Side-chain edits at a nanobody interface with a Photobacterium protein

The nanobody covered a patch of strands and adjoining loops on a carboxypeptidase regulatory-like domain-containing protein from Photobacterium. This surface mixed aromatic and small nonpolar side chains with charged ones, and it met both the binder's framework and its complementarity-determining regions (CDRs). Every structure and outcome described here was computed, not measured.

Target sequence, possibly one domain of the protein: MSSLKVLTATAVIVMSTSAFADIRVADTHNGAWITVTENGQPAANASVSVANVPQQKKAYQTDEKGRVFIPLTLENSRSIKYKAKTESGRESSRFAFHSTNK

Starting nanobody: EVQLLESGGGEVQPGGSLRLSCAASGFIISESIVSWYRQAPGKQREWVSTIFETGSILYAESVKGRFTISRDNAKNTLYLQMSSLRAEDTAVYYCAKIDFYYEGGDLYAPIYWGQGTLVTVKP

Folding the sequences together gives this model.
């Protein structure tokens, strides 16, 4: 019974340190600059894609500093859902508004 | 002051080649994210290629295998070698510097533009 309690405390500590993958988006008229981090560090070779634009299915890979450009040629401004999967398998998503007026 | 001066545009036949240059001042190309964009008449400006300060390179699918981005760090100059040119490559081509920074946890990527150089691929 006491060994189960120790495992529970260890699991809580692990949960509090599993900060996960994060996506940041800088929108531009022609697409978006993306960064991906994992636990605050650049996530190299992470796969980034757009989830809510059916005609755009290509995934893009981040560079060694966790950066990639996602080209967008949409006719209208809209909210875009970006998805990232790191090499470790961590997943994250983020909505960002894409403006065609910039 | 950041300045980008494109040159090398002109008229070319289909299947031809052209090399564009972008002389930079006020910043160091080898320490920067620099890109080529293009805008055909009546169309949105579209991204063509990027070279990162690390030397990593990205291409738009429409130009991959035909265009080559490169830089000459001693001359502080960005290049776009274009080959197998097609009518749909006709556009004003712009050199761009991408500043890439965080402020308050948000990512920003302002773009400094050159004035452009016209490439015309004759029908």
């Amino acid at each position: 019974m006491s060994s189960l309690k120790v495992l529970t405390a260890t699991a809580v500590i692990v949960m509090s340190t599993s900060a996960f993958a994060d996506i940041r988006v800088a929108d531009t008229h022609n697409g978006a600059w993306i960064t991906v981090t994992e636990n605050g560090q650049p996530a190299a070779n992470a796969s980034v894609s757009v989830a809510n634009v059916p005609q755009q299915k290509k995934a893009y890979q981040t560079d060694e500093k966790g950066r990639v450009f996602i080209p967008l040629t949409l006719e209208n401004s809209r909210s875009i859902k970006y998805k990232a999967k790191t090499e470790s398998g961590r997943e994250s998503s983020r909505f960002a508004f894409h403006s065609t007026n910039k | 002051e950041v300045q980008l001066l494109e040159s090398g545009g002109g008229e070319v036949q289909p299947g031809g080649s052209l090399r564009l240059s972008c002389a930079a001042s006020g910043f160091i190309i080898s320490e920067s994210i620099v890109s080529w964009y293009r805008q055909a008449p009546g169309k949105q400006r579209e991204w063509v290629s990027t070279i990162f300060e690390t030397g990593s390179i990205l291409y738009a699918e429409s130009v991959k295998g035909r265009f080559t981005i490169s830089r000459d760090n001693a001359k502080n100059t960005l290049y776009l070698q274009m080959s197998s040119l097609r009518a749909e490559d006709t556009a004003v081509y712009y050199c761009a510097k991408i500043d890439f920074y965080y402020e308050g946890g948000d990512l920003y990527a302002p773009i400094y533009w050159g004035q452009g150089t016209l490439v015309t691929v004759k029908p």

Residues are numbered sequentially along each chain, not by an antibody scheme. Each design made one edit to the baseline, the best binder up to that point, and was compared with it.

The first design changed isoleucine 33 to tryptophan in CDR1, where the isoleucine had grazed the target's Trp33 and Arg67. It was far inferior by the score. No binding pose could be predicted with confidence, perhaps because the double ring needed more room than the site offered.

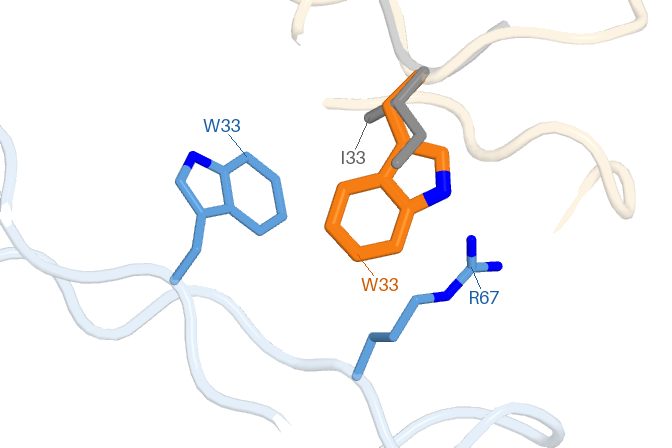
Binder isoleucine 33 (gray) to tryptophan (orange), overlaid on the baseline pose, with target Trp33 and Arg67 in blue. Dashes in these pictures mark polar contacts in a single prediction; only those that persist from model to model count as bonds in the text.

In CDR2, the edit of glutamate 53 to leucine replaced a residue that formed salt bridges with target Lys65 and Arg67. By the score, the result was far inferior, and its placement was uncertain. Leucine cannot pair with positive charges, which probably explained the loss.

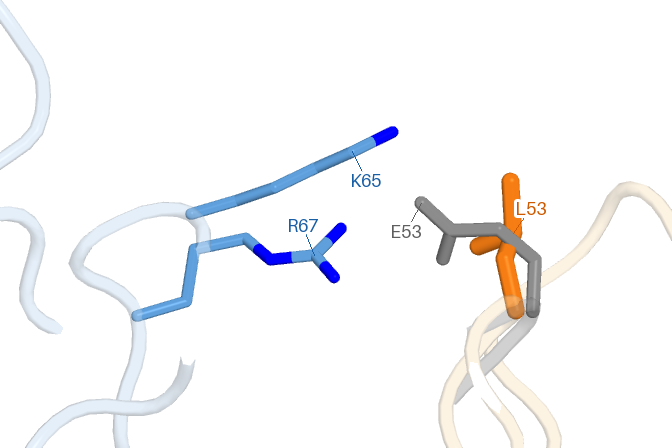
Glutamate 53 to leucine, overlaid on the baseline pose beside target Lys65 and Arg67.

Leu107 in CDR3 rested against target Arg24, Val25, Ala26 and Thr35. Changing leucine 107 to tyrosine gave a far inferior design with no reliable pose. A long, rigid ring may have fitted poorly where the leucine had nestled.

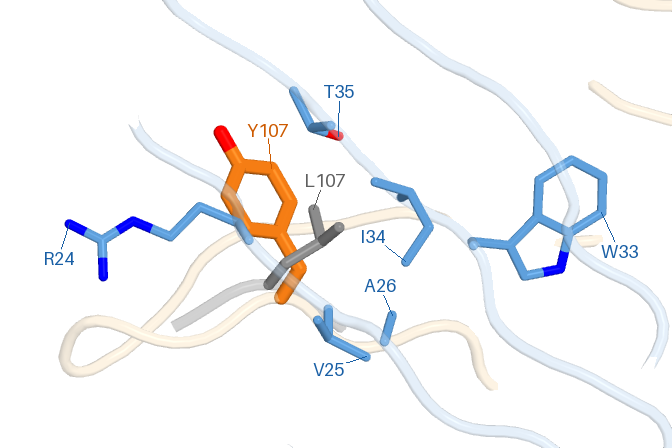
Leucine 107 to tyrosine, with target Arg24, Val25, Ala26 and Thr35.

Another CDR3 edit, isoleucine 98 to phenylalanine, altered a contact with target Trp33. The score placed it far below the baseline. Aromatic rings can stack, but no dependable pose emerged, suggesting that this space suited a smaller side chain.

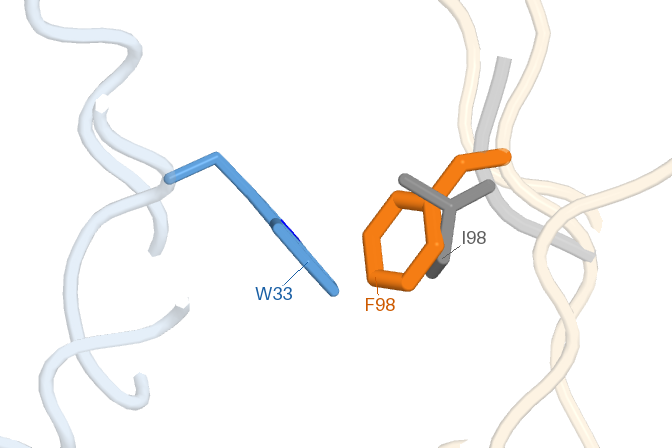
Isoleucine 98 to phenylalanine, overlaid on the baseline pose beside target Trp33.

The edit of phenylalanine 52 to glutamine removed a CDR2 ring that lay against target Trp33 and Arg67. This design was about level by the score and was not kept. Glutamine still touched Trp33 and made a hydrogen bond to Arg67, which may have offset the lost ring.

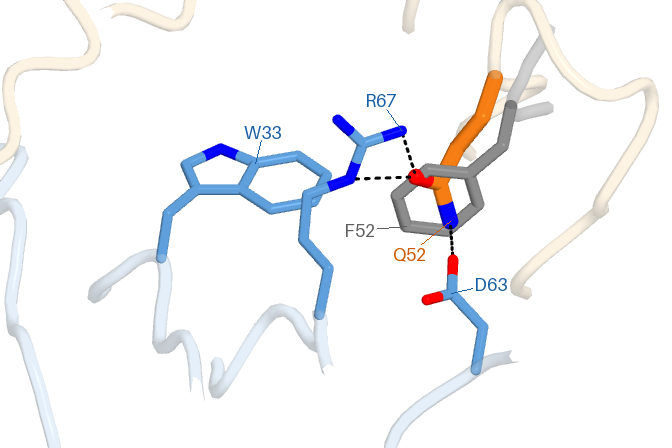
Phenylalanine 52 to glutamine, with target Trp33, Asp63 and Arg67.

Next came glutamate 53 to aspartate, shortening the side chain paired with target Lys65 and Arg67. The design was superior by the score and became the baseline. Both salt bridges survived, and binder Ile33 now packed against Arg67. Taken with the leucine result, this suggested that the charge mattered and that a shorter acid let the neighbouring surfaces settle closer.

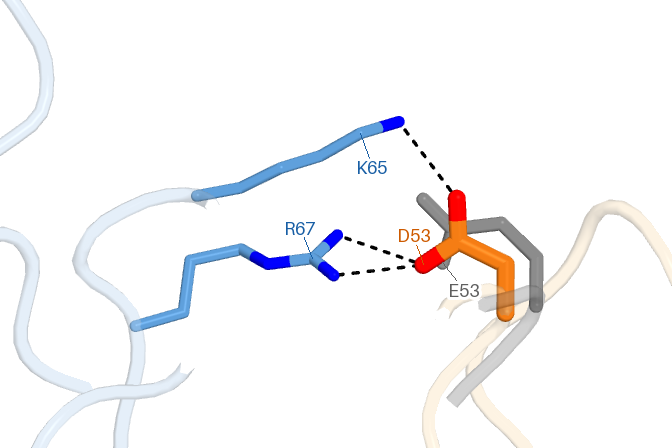
Glutamate 53 to aspartate, with target Lys65 and Arg67.

With Asp53 carried forward, the next edit was serine 35 to arginine, at a CDR1 position in faint contact with target Trp33. It proved far inferior, and the binder could not be placed reliably. Arginine's bulk, its charge or both may have been hard to accommodate.

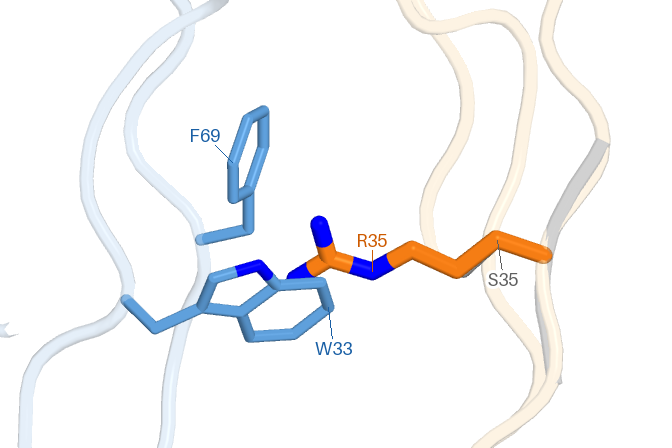
Serine 35 to arginine, overlaid on the baseline pose beside target Trp33 and Phe69.

In the baseline's CDR2, Thr54 hydrogen-bonded to target Asp63 and leaned on Glu64 and Lys65. Changing threonine 54 to arginine made the design inferior by the score. Arginine still touched Glu64 and Lys65, but it lost the hydrogen bond and put a positive charge near the lysine. Either could have outweighed any attraction to the nearby acids.

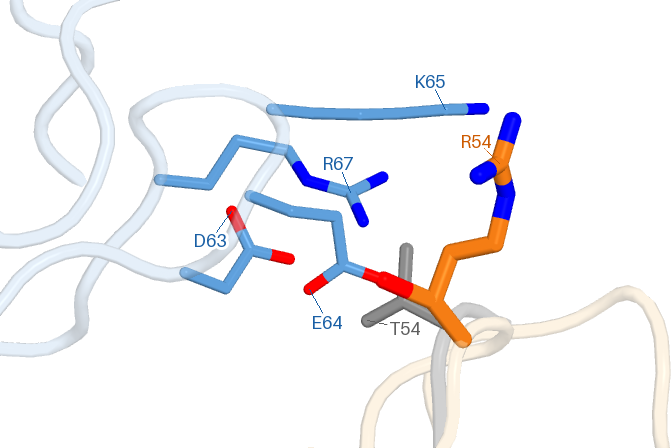
Threonine 54 to arginine, with target Asp63, Glu64, Lys65 and Arg67.

The edit of isoleucine 98 to tryptophan revisited the CDR3 contact with target Trp33. This design was far inferior and lacked a trustworthy pose. As with phenylalanine there, crowding was a plausible cause.

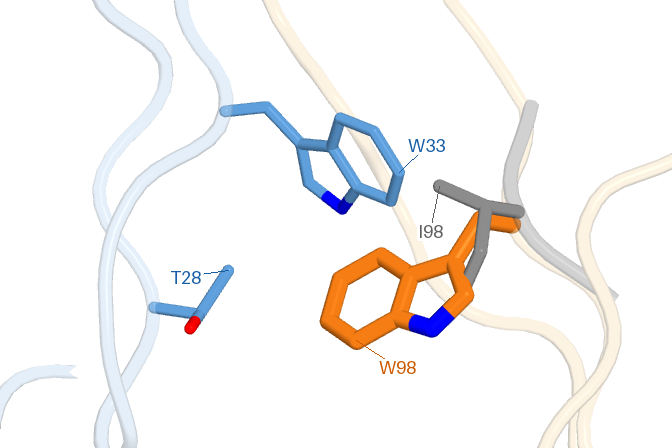
Isoleucine 98 to tryptophan, with target Thr28 and Trp33.

Changing leucine 107 to aspartate put an acid where the binder had touched target Arg24, Val25, Ala26 and Thr35. The outcome was far inferior by the score, with the pose unresolved. Any pairing with Arg24 apparently could not replace leucine's nonpolar packing.

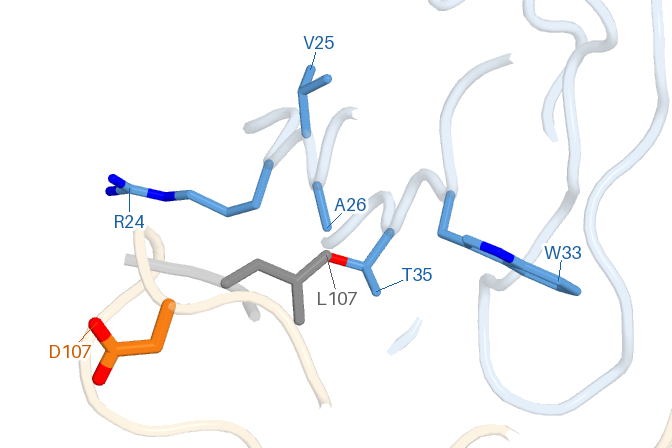
Leucine 107 to aspartate, overlaid on the baseline pose beside target Arg24, Val25, Ala26 and Thr35.

Binder Ile33 now sat against target Trp33 and Arg67, and the next design changed isoleucine 33 to phenylalanine. It scored as far inferior. The prediction gave no firm pose, again consistent with too little space for a ring.

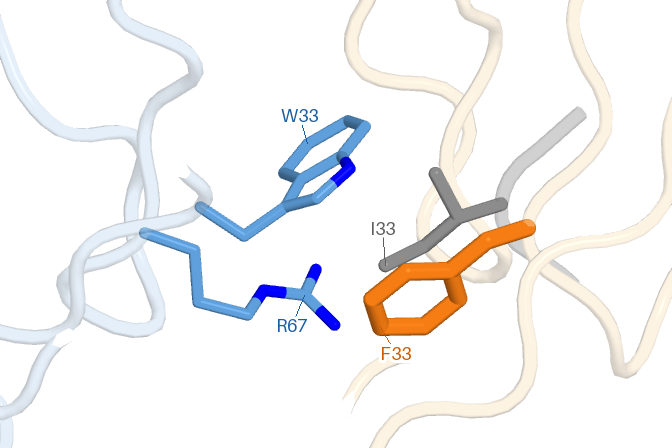
Binder isoleucine 33 to phenylalanine, with target Trp33 and Arg67.

The edit of leucine 107 to tyrosine was then repeated on the Asp53 baseline, at the same contact with target Arg24, Val25, Ala26 and Thr35. Once more the design was far inferior and could not be confidently positioned. The shorter acid in CDR2 had evidently done nothing to make room for this ring.

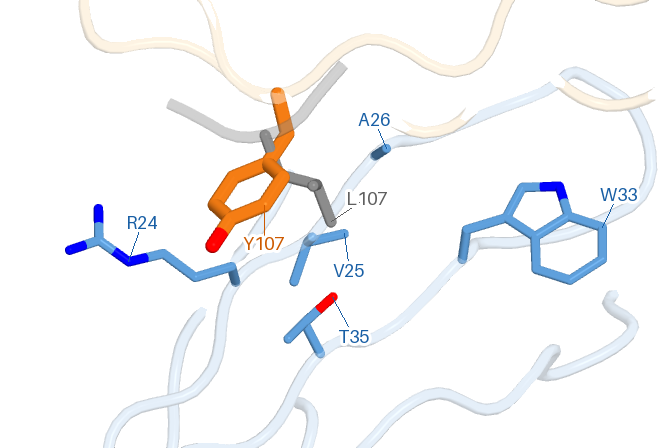
Leucine 107 to tyrosine, with target Arg24, Val25, Ala26, Trp33 and Thr35.

Back in CDR1, isoleucine 33 to arginine exchanged the contact with target Trp33 and Arg67 for a long, charged chain. By the score it was far inferior, and no convincing pose was found. Repulsion from Arg67 may have contributed, although greater size was what all three replacements here shared.

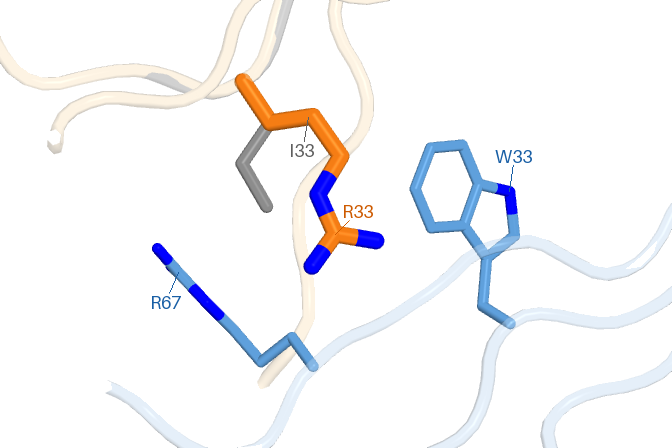
Binder isoleucine 33 to arginine, overlaid on the baseline pose beside target Trp33 and Arg67.

Near the end of CDR3, isoleucine 111 to glutamine altered a residue that only brushed target Thr28. The design was far inferior, with an uncertain pose. So light a contact did not explain the result, though the isoleucine may have supported the loop's shape.

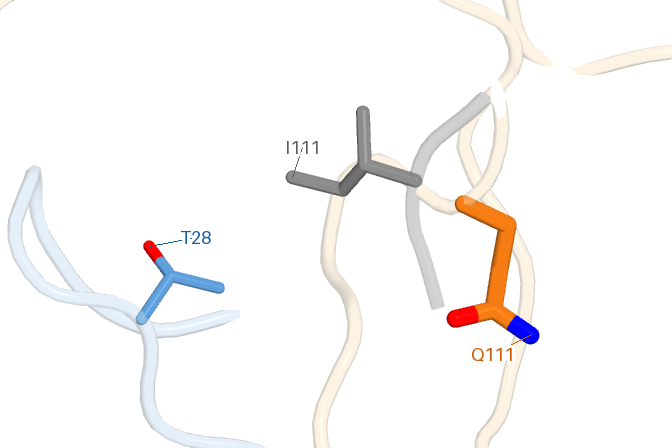
Isoleucine 111 to glutamine, overlaid on the baseline pose beside target Thr28.

In CDR2, leucine 58 to methionine altered a residue that just reached target Val68 and Phe69. This design was far superior by the score and became the baseline. Methionine packed against target Tyr60, Val68 and Phe69, while binder Ser56 gained contact with target Asp63. The longer, unbranched chain probably bent into a nonpolar patch that leucine could not fill.

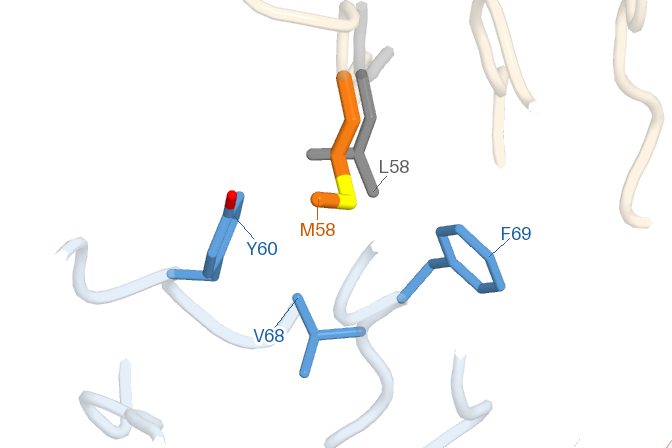
Leucine 58 to methionine, with target Tyr60, Val68 and Phe69.

From the baseline carrying Asp53 and Met58, methionine 58 to aspartate changed the residue lying on target Tyr60, Val68 and Phe69. The result was far inferior. Aspartate only skimmed target Gln61 and Val68, and binder Phe52 lost its packing against Val68. A short, charged group seemed ill suited to this greasy patch.

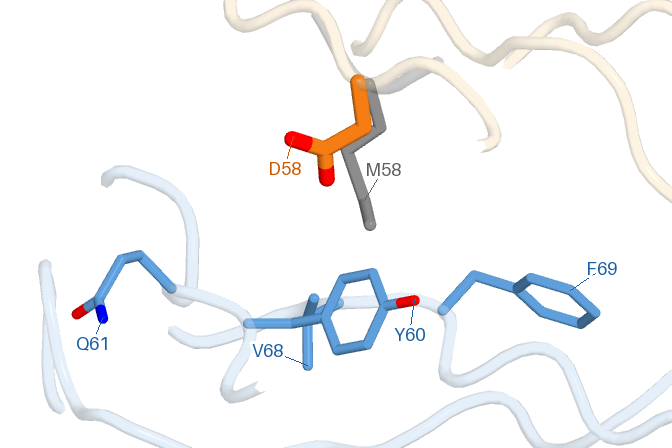
Methionine 58 to aspartate, with target Tyr60, Gln61, Val68 and Phe69.

The edit of serine 35 to glutamate returned to CDR1's marginal contact with target Trp33. The score marked it as far inferior. Glutamate touched Trp33 just as lightly, while binder Ser56 lost its contact with target Asp63 and binder Gly105 its backbone hydrogen bond to target Arg24. A larger, charged residue here may have shifted the whole interface, which would also fit the arginine result.

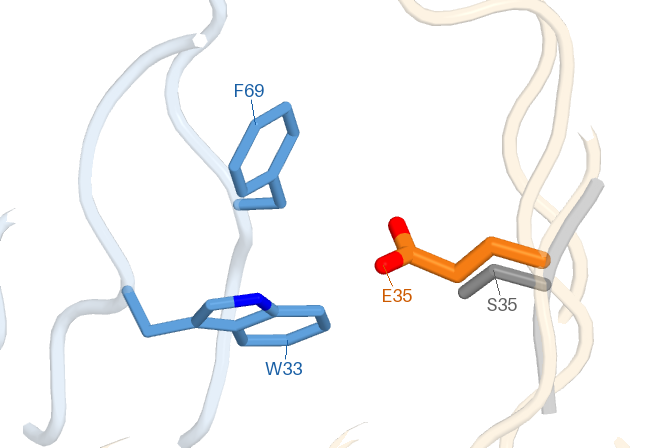
Serine 35 to glutamate, with target Trp33 and Phe69.

In CDR3, Phe100 lay against target Trp33, Thr35 and Arg67. Changing phenylalanine 100 to leucine produced a design superior by the score, and the edit was carried forward. Leucine kept the contacts with Trp33 and Arg67 but left Thr35, against which binder Tyr102 gained packing relative to the preceding baseline. The smaller side chain may have let its neighbour sit more snugly.

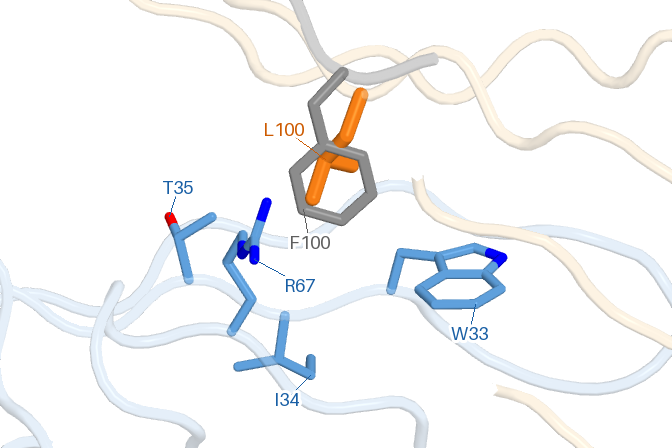
Phenylalanine 100 to leucine, with target Trp33, Ile34, Thr35 and Arg67.

The edit of tyrosine 102 to asparagine replaced that CDR3 neighbour, which packed against target Arg24 and Thr35 and hydrogen-bonded to the latter. The design was roughly equal by the score, so the baseline stood. Asparagine made a hydrogen bond to Arg24 instead, possibly compensating for the lost contacts.

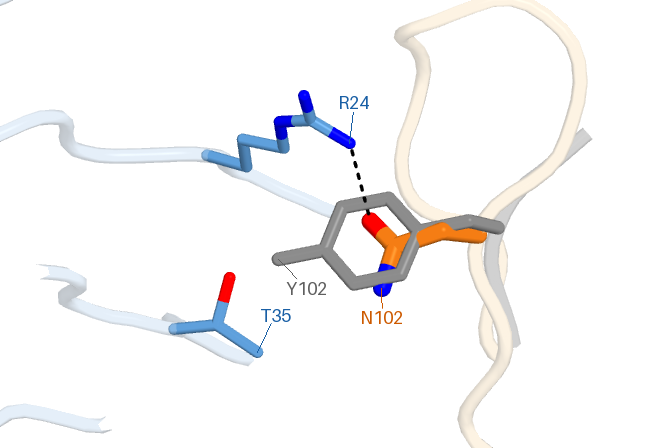
Tyrosine 102 to asparagine, with target Arg24 and Thr35.

The best design overall combined glutamate 53 to aspartate, leucine 58 to methionine and phenylalanine 100 to leucine. It was far superior to the start by the score, and its interface was predicted with confidence.

Final nanobody: EVQLLESGGGEVQPGGSLRLSCAASGFIISESIVSWYRQAPGKQREWVSTIFDTGSIMYAESVKGRFTISRDNAKNTLYLQMSSLRAEDTAVYYCAKIDLYYEGGDLYAPIYWGQGTLVTVKP

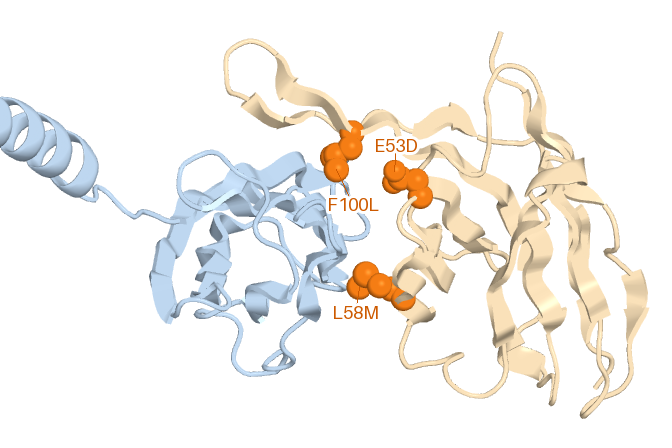
The final complex, with the target pale blue, the binder pale orange and side chains that differ from the start as orange spheres.

For this target, the predictions favored compact nonpolar side chains around its Trp33, with isoleucine at binder positions 33 and 98 and leucine at 100. They also favored leucine at 107 against the target stretch from Arg24 to Ala26. The largest predicted gain came from a flexible methionine at 58, reaching target Tyr60, Val68 and Phe69. Binder position 53 called for an acid, preferably aspartate, facing target Lys65 and Arg67.

Framework contacts rounded out the modelled interface, although no edit tested them: binder Trp47 lay on target Phe69 and Pro71, binder Tyr37 and Arg45 met target Asn30, and binder Glu61 paired with target Lys58. Binder positions 52 and 102 were tolerant, each accepting a hydrogen-bonding amide in place of a ring with little change.

In the binder, the predictions argued against aromatic rings at 33, 98 and 107, arginine at 33 or 54, large charged residues in place of Ser35, aspartate at 58 or 107, and glutamine in place of Ile111. Overall, they favored nonpolar side chains sized to the available space, together with a short acid facing the target's pair of positive charges.